# Supplementary Note: Sequential Side-Chain Swaps in a Nanobody Against a Ribosomal Subunit Interface Protein

The surface covered by the binder ran along one face of a target helix, from Met9 through Arg18, Glu19, Val21, Asn22, Val25 and Asn26 to Tyr29 and Glu30, and continued onto the neighboring segment Glu2 to Ile6. It offered a greasy center (Ile4, Ile6, Val21, Val25) bordered by polar and charged side chains. The target was a ribosomal subunit interface protein from the DPANN group, possibly a single domain of it. Structures and outcomes alike were computed by a prediction model; no assay tested them.

Target sequence: MEPIQIIGMDKIENDVDRETVNKIVNIYYEKIQRSLKNITNVTLHVKSHSKGGKAKKWDLRVKVIAPTKVFEAQESDWELARTLHRVFKNIEREIEHYFKD

The binder was a nanobody, which reaches its target mainly through three loops, CDR1, CDR2 and CDR3. Residues are numbered sequentially along each chain, not by an antibody scheme.

Starting nanobody sequence: QVQLQESGGGLVQPGGSLRLSCAASGTSFPPPLMGWYRQAPGKERELVASITTSGTANYAESVEGRFTISRDNVKNTLYLQMNSLKPEDTAMYYCRDNLFGSWGQGTQVTVSS

Modelled complex:
């Protein structure tokens, strides 16, 4: 199993968006690794939709597989960076909640 | 757009050592996760080791204690130090940017008496 992967990579069409993904995934991958210690996989699933004109809506799903638990979150927004931060923050909240139970 | 070039493979006796290098180009930022993979004849490509930008490494059980992954984020270069080599380590070794899925062309490691 790949330790990290992107599904829908073709939706990340330019260097600015690629750099945004690279920077933000770097931040949260390190945080998730520290909180779970033994993650097996992180998958980022990218979809985008253009409706009624030039605007592009991002739909991002993150799945984190650890030996005992799977964490998953989804967010949609018009800005890539904001959507990435939101979906990864939701993953972090799920991890925190899991350890409080 | 990330281009990866491996080097350092060769023929070595059992118990020997090799150091693999992978130069990454075509990106301004170090990839968040890089890995070494290998493929032996008739087998599927398997992860050998991976390393994050901050230096957190993971190893396949079969190589733990014998192989060391490292990286230089300034040179954008990935390394694999392979010690105590066994015939079972014979494979084509590939460098990968795990986030965007780029592969190098591979470097052959052959462990034979």
């Amino acid at each position: 199993m790949e330790p990290i992967q992107i599904i829908g990579m073709d939706k990340i069409e330019n260097d600015v968006d690629r750099e945004t993904v690279n920077k933000i995934v770097n931040i949260y991958y390190e945080k998730i690794q520290r909180s779970l210690k033994n993650i097996t996989n992180v998958t980022l699933h990218v979809k985008s939709h253009s409706k009624g004109g030039k605007a592009k809506k991002w739909d991002l799903r993150v799945k984190v597989i650890a030996p005992t638990k799977v964490f998953e979150a989804q967010e949609s927004d018009w800005e890539l960076a904001r959507t990435l931060h939101r979906v990864f923050k939701n993953i972090e909240r799920e991890i925190e909640h899991y350890f409080k139970d | 757009q990330v281009q990866l070039q491996e080097s350092g493979g060769g023929l070595v006796q059992p118990g020997g050592s090799l150091r693999l290098s992978c130069a990454a180009s075509g990106t301004s930022f170090p990839p968040p996760l890089m890995g070494w993979y290998r493929q032996a004849p008739g087998k599927e490509r398997e992860l050998v080791a991976s390393i994050t930008t901050s230096g957190t490494a993971n190893y396949a059980e079969s190589v733990e204690g014998r192989f060391t992954i490292s990286r230089d984020n300034v040179k954008n270069t990935l390394y694999l130090q392979m010690n105590s080599l066994k015939p079972e380590d014979t494979a084509m070794y590939y460098c990968r940017d795990n986030l965007f899925g780029s592969w190098g062309q591979g470097t052959q490691v052959t462990v034979s008496s």

In the starting model, CDR3 Leu99 and Phe100 filled the greasy center, CDR1 lay along the helix, and CDR2 reached Asn26, Tyr29 and Glu30. Each trial below altered the incumbent, meaning the best design so far, and was compared with it.

## Trial 1: Gly101Ser

Gly101 sat in CDR3, beside Phe100, and had no lasting contact with the target. The swap to serine was computed to be strongly unfavorable, and the incumbent stayed. The model did not settle on a reliable placement for Ser101. With no contact lost, the interface itself did not explain the result.

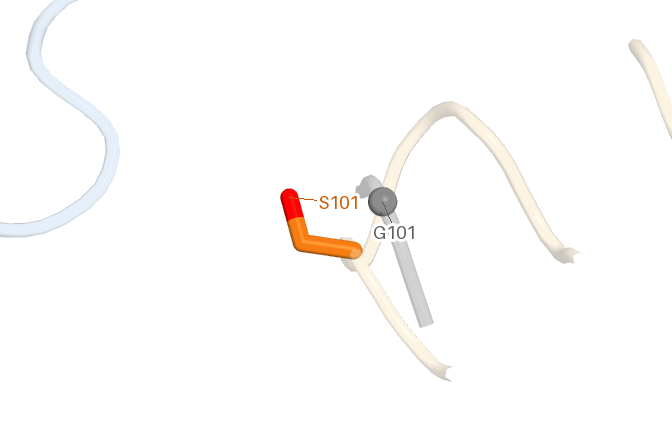
Close-up of Gly101Ser, with the old side chain in gray, the new one in orange and the target in blue; no target residue was near enough to be drawn. The close-ups each come from a single predicted structure, whose polar contacts are dashed; some don't hold up in repeat predictions, and the text doesn't count them.

## Trial 2: Leu99Phe

Leu99, in CDR3, rested against target Ile4, Ile6 and Val25. Replacing it with phenylalanine was computed to be strongly unfavorable; the incumbent was kept. No trustworthy arrangement emerged for Phe99, so its contacts could not be read. Both side chains are nonpolar, so the larger size of the ring was the likelier problem.

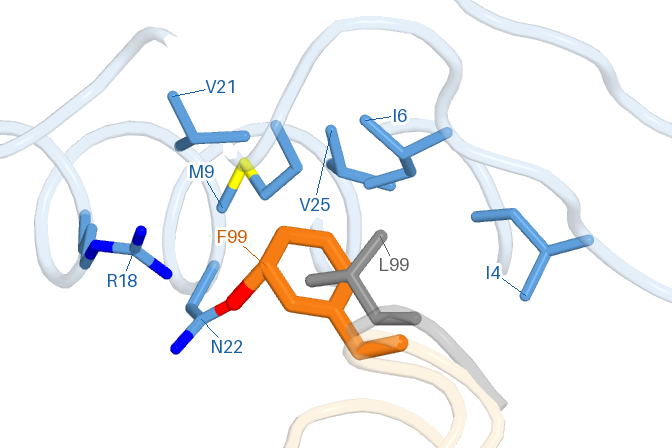
Close-up of Leu99Phe with target residues Ile4, Ile6, Met9, Arg18, Val21, Asn22 and Val25.

## Trial 3: Phe100Tyr

Phe100, also in CDR3, lay against target Ile6, Met9, Arg18 and Val21. The swap to tyrosine added only a hydroxyl group, yet it was computed to be strongly unfavorable, leaving the incumbent in place. The position of Tyr100 was too uncertain to interpret. Possibly the extra polar group was poorly accommodated among largely nonpolar neighbors.

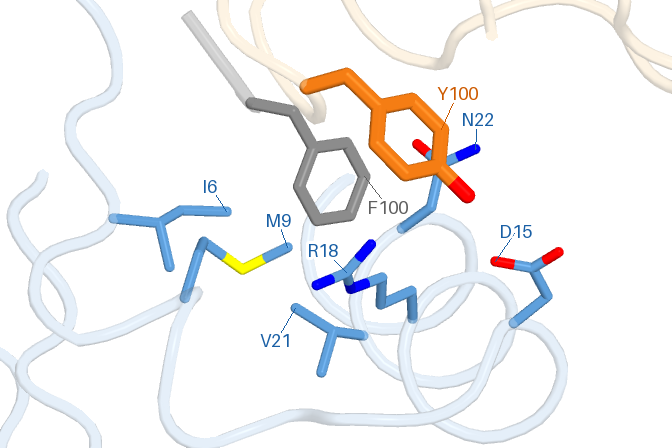
Close-up of Phe100Tyr with target residues Ile6, Met9, Asp15, Arg18, Val21 and Asn22.

## Trial 4: Phe29Ala

Phe29, in CDR1, covered target Glu19 and Lys23. Cutting it back to alanine was computed to be neutral, and the incumbent was retained. Ala29 still touched Lys23, and its backbone hydrogen-bonded to Asn22; nearby, binder Ser28 gained a hydrogen bond to Glu19. These new bonds may have offset the lost ring contact.

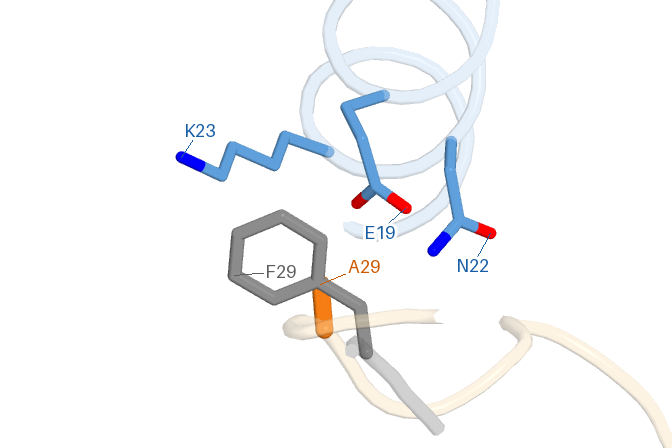
Close-up of Phe29Ala with target residues Glu19, Asn22 and Lys23.

## Trial 5: Pro32Tyr

Pro32, in CDR1, sat against target Asn22 and Asn26 on the helix. Its replacement by tyrosine was computed to be unfavorable, so the incumbent stood. The model gave no dependable view of Tyr32. One tentative explanation was that the tyrosine hydroxyl found no suitable partner here.

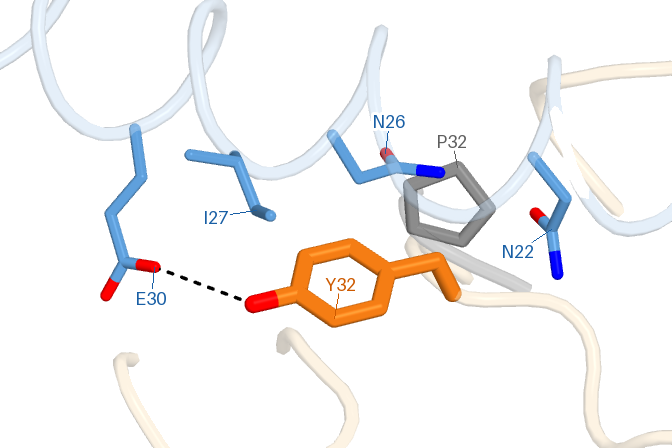
Close-up of Pro32Tyr with target residues Asn22, Asn26, Ile27 and Glu30.

## Trial 6: Leu99His

This swap returned to Leu99 and its nonpolar contacts with target Ile4, Ile6 and Val25, now introducing histidine. It was computed to be strongly unfavorable, and the incumbent held. His99 had no reliably predicted position. Histidine is polar, which probably suited this greasy patch poorly.

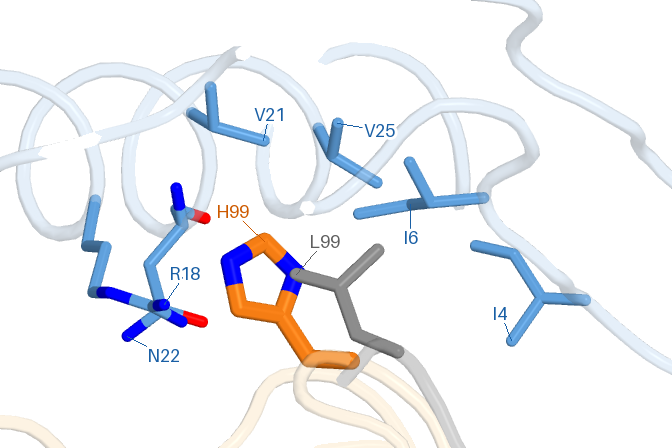
Close-up of Leu99His, the variant laid onto the earlier design's pose, with target residues Ile4, Ile6, Arg18, Val21, Asn22 and Val25.

## Trial 7: Ser54Lys

Ser54, in CDR2, hydrogen-bonded to target Glu30 through both its backbone and its side chain. Lysine in its place was computed to be unfavorable; the incumbent remained. Where Lys54 settled was unclear. Its positive charge should have suited Glu30, so charge did not explain the loss; the longer side chain may have disturbed the compact serine contact.

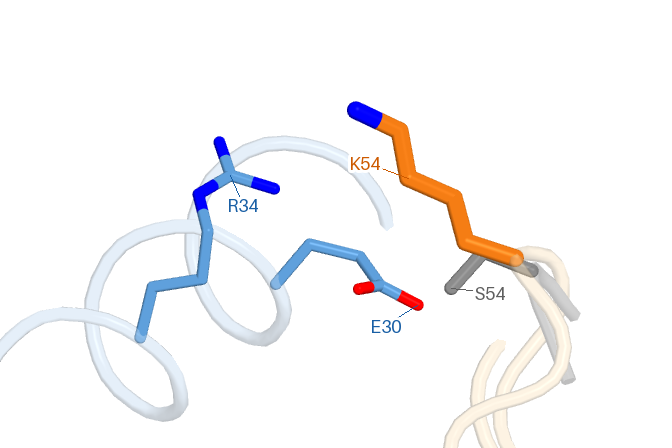
Close-up of Ser54Lys with target residues Glu30 and Arg34.

## Trial 8: Arg96Gln

Arg96, in CDR3, formed a salt bridge with target Glu2. Exchanging it for glutamine was computed to be strongly unfavorable, and the incumbent was kept. No firm placement was obtained for Gln96. Glutamine is uncharged and could not have restored the salt bridge, which likely accounted for much of the penalty.

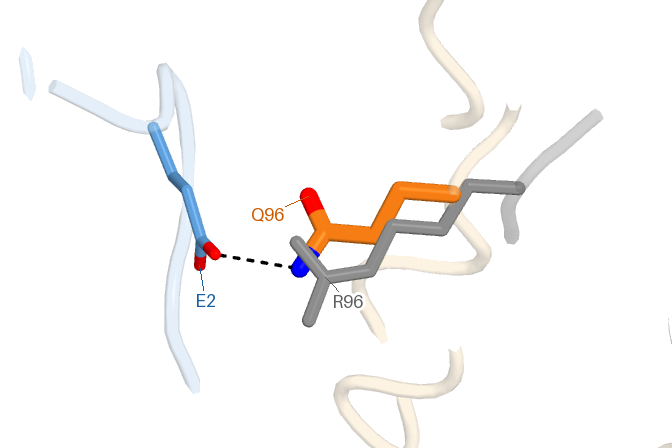
Close-up of Arg96Gln with target residue Glu2.

## Trial 9: Leu99Pro

Leu99, still touching target Ile4, Ile6 and Val25, was next replaced by proline. This was computed to be strongly unfavorable, so the incumbent did not change. The modelled position of Pro99 could not be trusted. Proline is nonpolar but rigid, and it may have forced the loop out of shape.

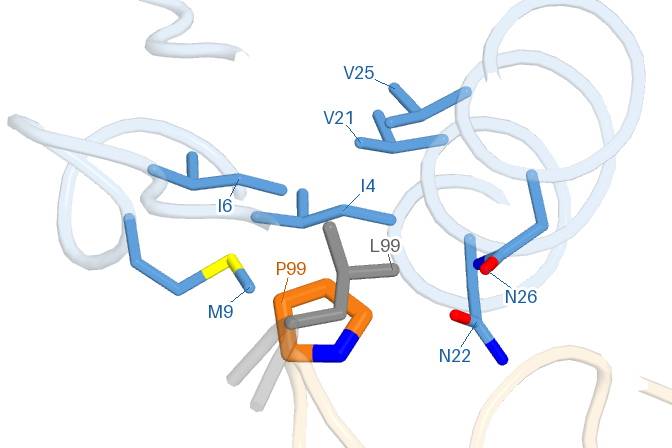
Close-up of Leu99Pro with target residues Ile4, Ile6, Met9, Val21, Asn22, Val25 and Asn26.

## Trial 10: Phe100Ile

At Phe100, which lay over target Ile6, Met9, Arg18 and Val21, isoleucine was introduced. The swap was computed to be strongly unfavorable, and the incumbent survived. The contacts of Ile100 remained unresolved. Isoleucine is nonpolar as well, so the loss of the larger aromatic ring was the probable cause.

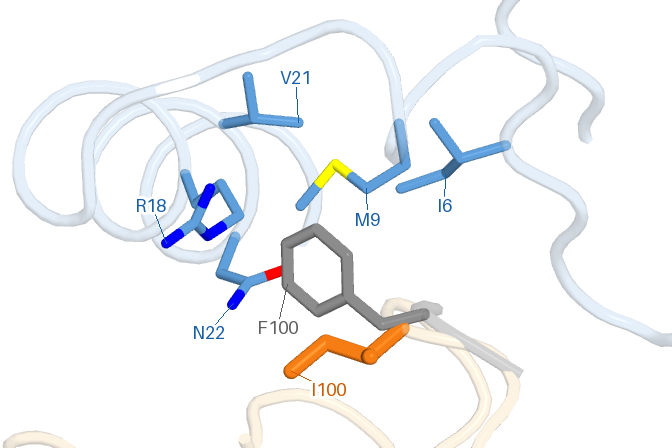
Close-up of Phe100Ile with target residues Ile6, Met9, Arg18, Val21 and Asn22.

## Trial 11: Ser54Asp

Ser54, with its backbone and side-chain hydrogen bonds to target Glu30, was this time changed to aspartate. The result was computed to be strongly unfavorable; the incumbent carried on. Asp54 lacked a credible predicted placement. Two negative charges, on Asp54 and Glu30, would be expected to repel each other.

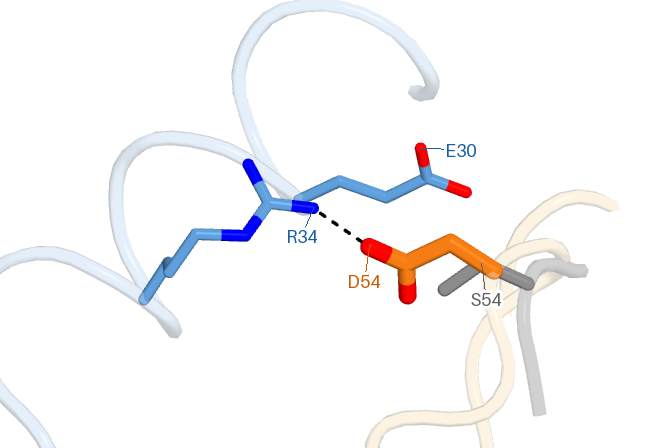
Close-up of Ser54Asp with target residues Glu30 and Arg34.

## Trial 12: Asn98Phe

Asn98, in CDR3, only grazed target Glu2, Pro3, Ile4 and Gln5. Its swap to phenylalanine was computed to be favorable, and the variant became the new incumbent. Phe98 lay firmly against Glu2 and Pro3, while Leu99 also gained contact with Val21. A large nonpolar ring probably covered Pro3 better than the small polar asparagine had.

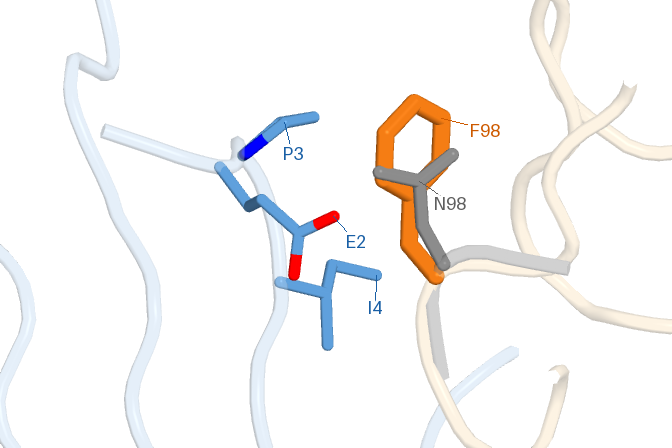
Close-up of Asn98Phe with target residues Glu2, Pro3 and Ile4.

## Trial 13: Leu99Gln

In the new incumbent, Leu99 touched target Ile6, Val21, Asn22 and Val25. Glutamine there was computed to be strongly unfavorable, so the Asn98Phe design stayed in front. Gln99 was not placed with any certainty. Its polar end was probably a poor match for the nonpolar side chains around it.

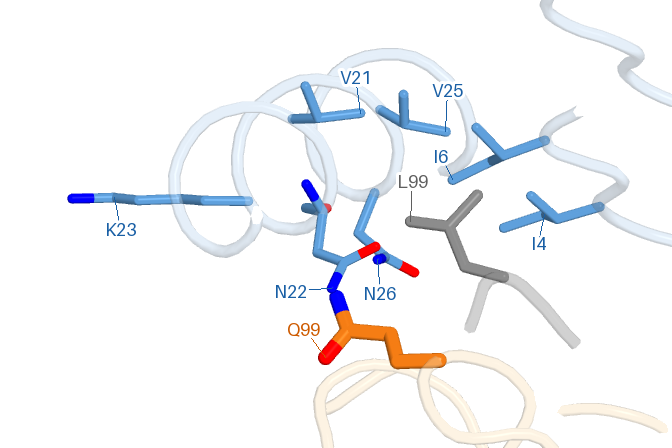
Close-up of Leu99Gln with target residues Ile4, Ile6, Val21, Asn22, Lys23, Val25 and Asn26.

## Trial 14: Pro32Phe

Pro32 now touched target Asn22, Val25 and Asn26. Its swap to phenylalanine was computed to be strongly favorable, and this design became the incumbent. Phe32 kept those contacts, added Ile4 and Tyr29, and hydrogen-bonded to Asn22 through its backbone. Elsewhere, Phe29 reached Arg18, Leu47 reached Pro3 and Thr56 hydrogen-bonded to Glu30, while hydrogen bonds from Thr27, Ser28 and Phe29 to Glu19 disappeared. The broader nonpolar contact was the likeliest source of the gain.

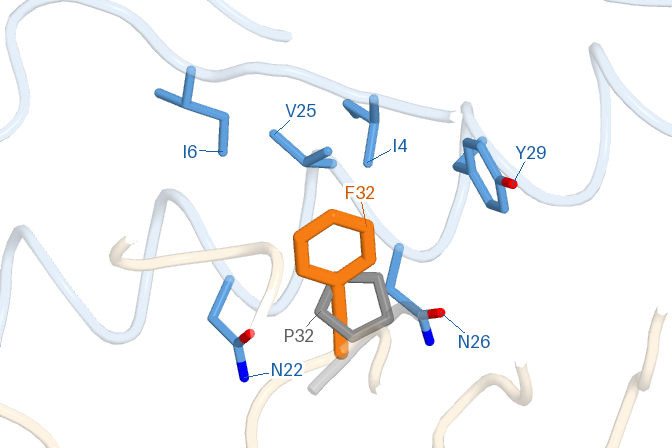
Close-up of Pro32Phe with target residues Ile4, Ile6, Asn22, Val25, Asn26 and Tyr29.

## Trial 15: Gly101Gln

Gly101 still had no steady target contact when glutamine replaced it. The swap was computed to be favorable and was carried forward as the incumbent. The Gln101 side chain hydrogen-bonded to the backbone of target Ile6, although binder Leu33 lost its contact with Pro3. That new bond plausibly explained the gain.

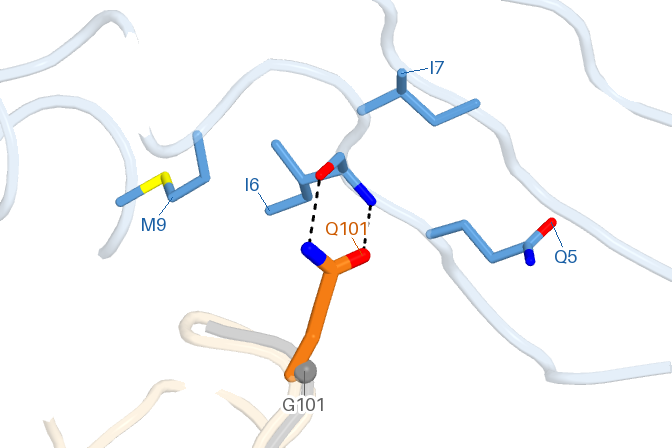
Close-up of Gly101Gln with target residues Gln5, Ile6, Ile7 and Met9.

## Trial 16: Thr52Leu

Thr52, in CDR2, lay against target Tyr29 and Glu30 and hydrogen-bonded to Glu30. Leucine was computed to be neutral here, and the incumbent was retained. Leu52 still covered both residues but lost the hydrogen bond. Its greater nonpolar bulk may have compensated.

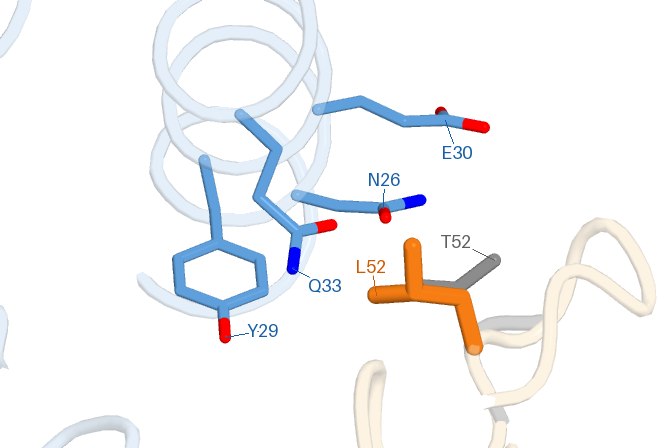
Close-up of Thr52Leu with target residues Asn26, Tyr29, Glu30 and Gln33.

## Trial 17: Asn58Arg

Asn58, at the edge of CDR2, made only marginal contact with target Gln33. Its swap to arginine was computed to be neutral, leaving the incumbent unchanged. Arg58 both lay against Gln33 and hydrogen-bonded to it. Why these added contacts brought no predicted benefit was not evident from the model.

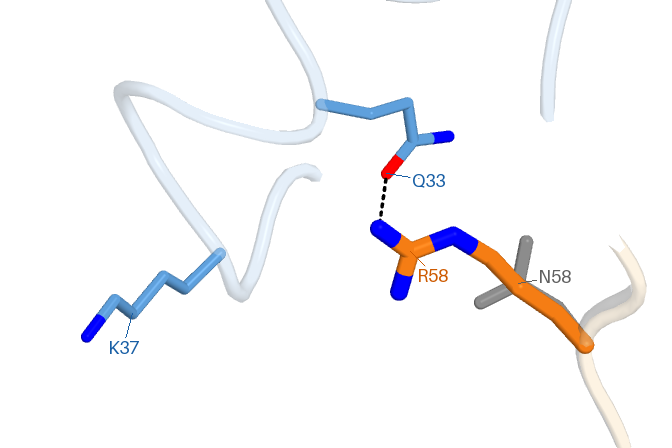
Close-up of Asn58Arg with target residues Gln33 and Lys37.

## The Best Design

The overall best was the design from trial 15, combining Asn98Phe + Pro32Phe + Gly101Gln. It was computed to be strongly favorable relative to the start, with a confidently modelled interface.

Final nanobody sequence: QVQLQESGGGLVQPGGSLRLSCAASGTSFPPFLMGWYRQAPGKERELVASITTSGTANYAESVEGRFTISRDNVKNTLYLQMNSLKPEDTAMYYCRDFLFQSWGQGTQVTVSS

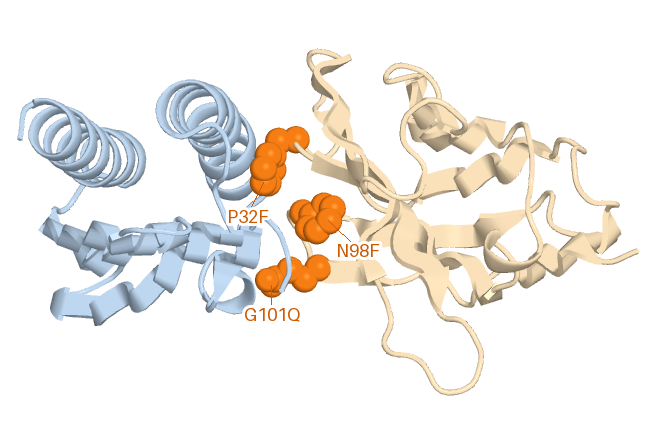
The whole final complex, with the target in pale blue, the binder in pale orange and the side chains that differ from the start shown as orange spheres.

## What This Surface Asked of a Binder

The predictions favored a nonpolar core. Position 99 called for leucine: phenylalanine, histidine, proline and glutamine were all strongly unfavorable. Position 100 called for phenylalanine, since neither tyrosine nor isoleucine could replace it. Phenylalanine at 98 suited the Glu2 and Pro3 edge, and at 32 it suited the helix near Asn22, Val25 and Tyr29. Tyrosine at 32 had fared poorly, but in the earlier background without Phe98, so the comparison with phenylalanine was not clean.

Around that core, the predictions favored exact polar matches: a positive arginine at 96 for Glu2, and a small, uncharged serine at 54 for Glu30, where aspartate fared worst. At 101, glutamine reached the Ile6 backbone, whereas serine failed in the starting background; those two results also came from different incumbents. Positions 29, 52 and 58 tolerated the single swaps tried there. The predictions advised against polar groups in the greasy center, negative charge beside Glu30, and the assumption that every added contact improves binding.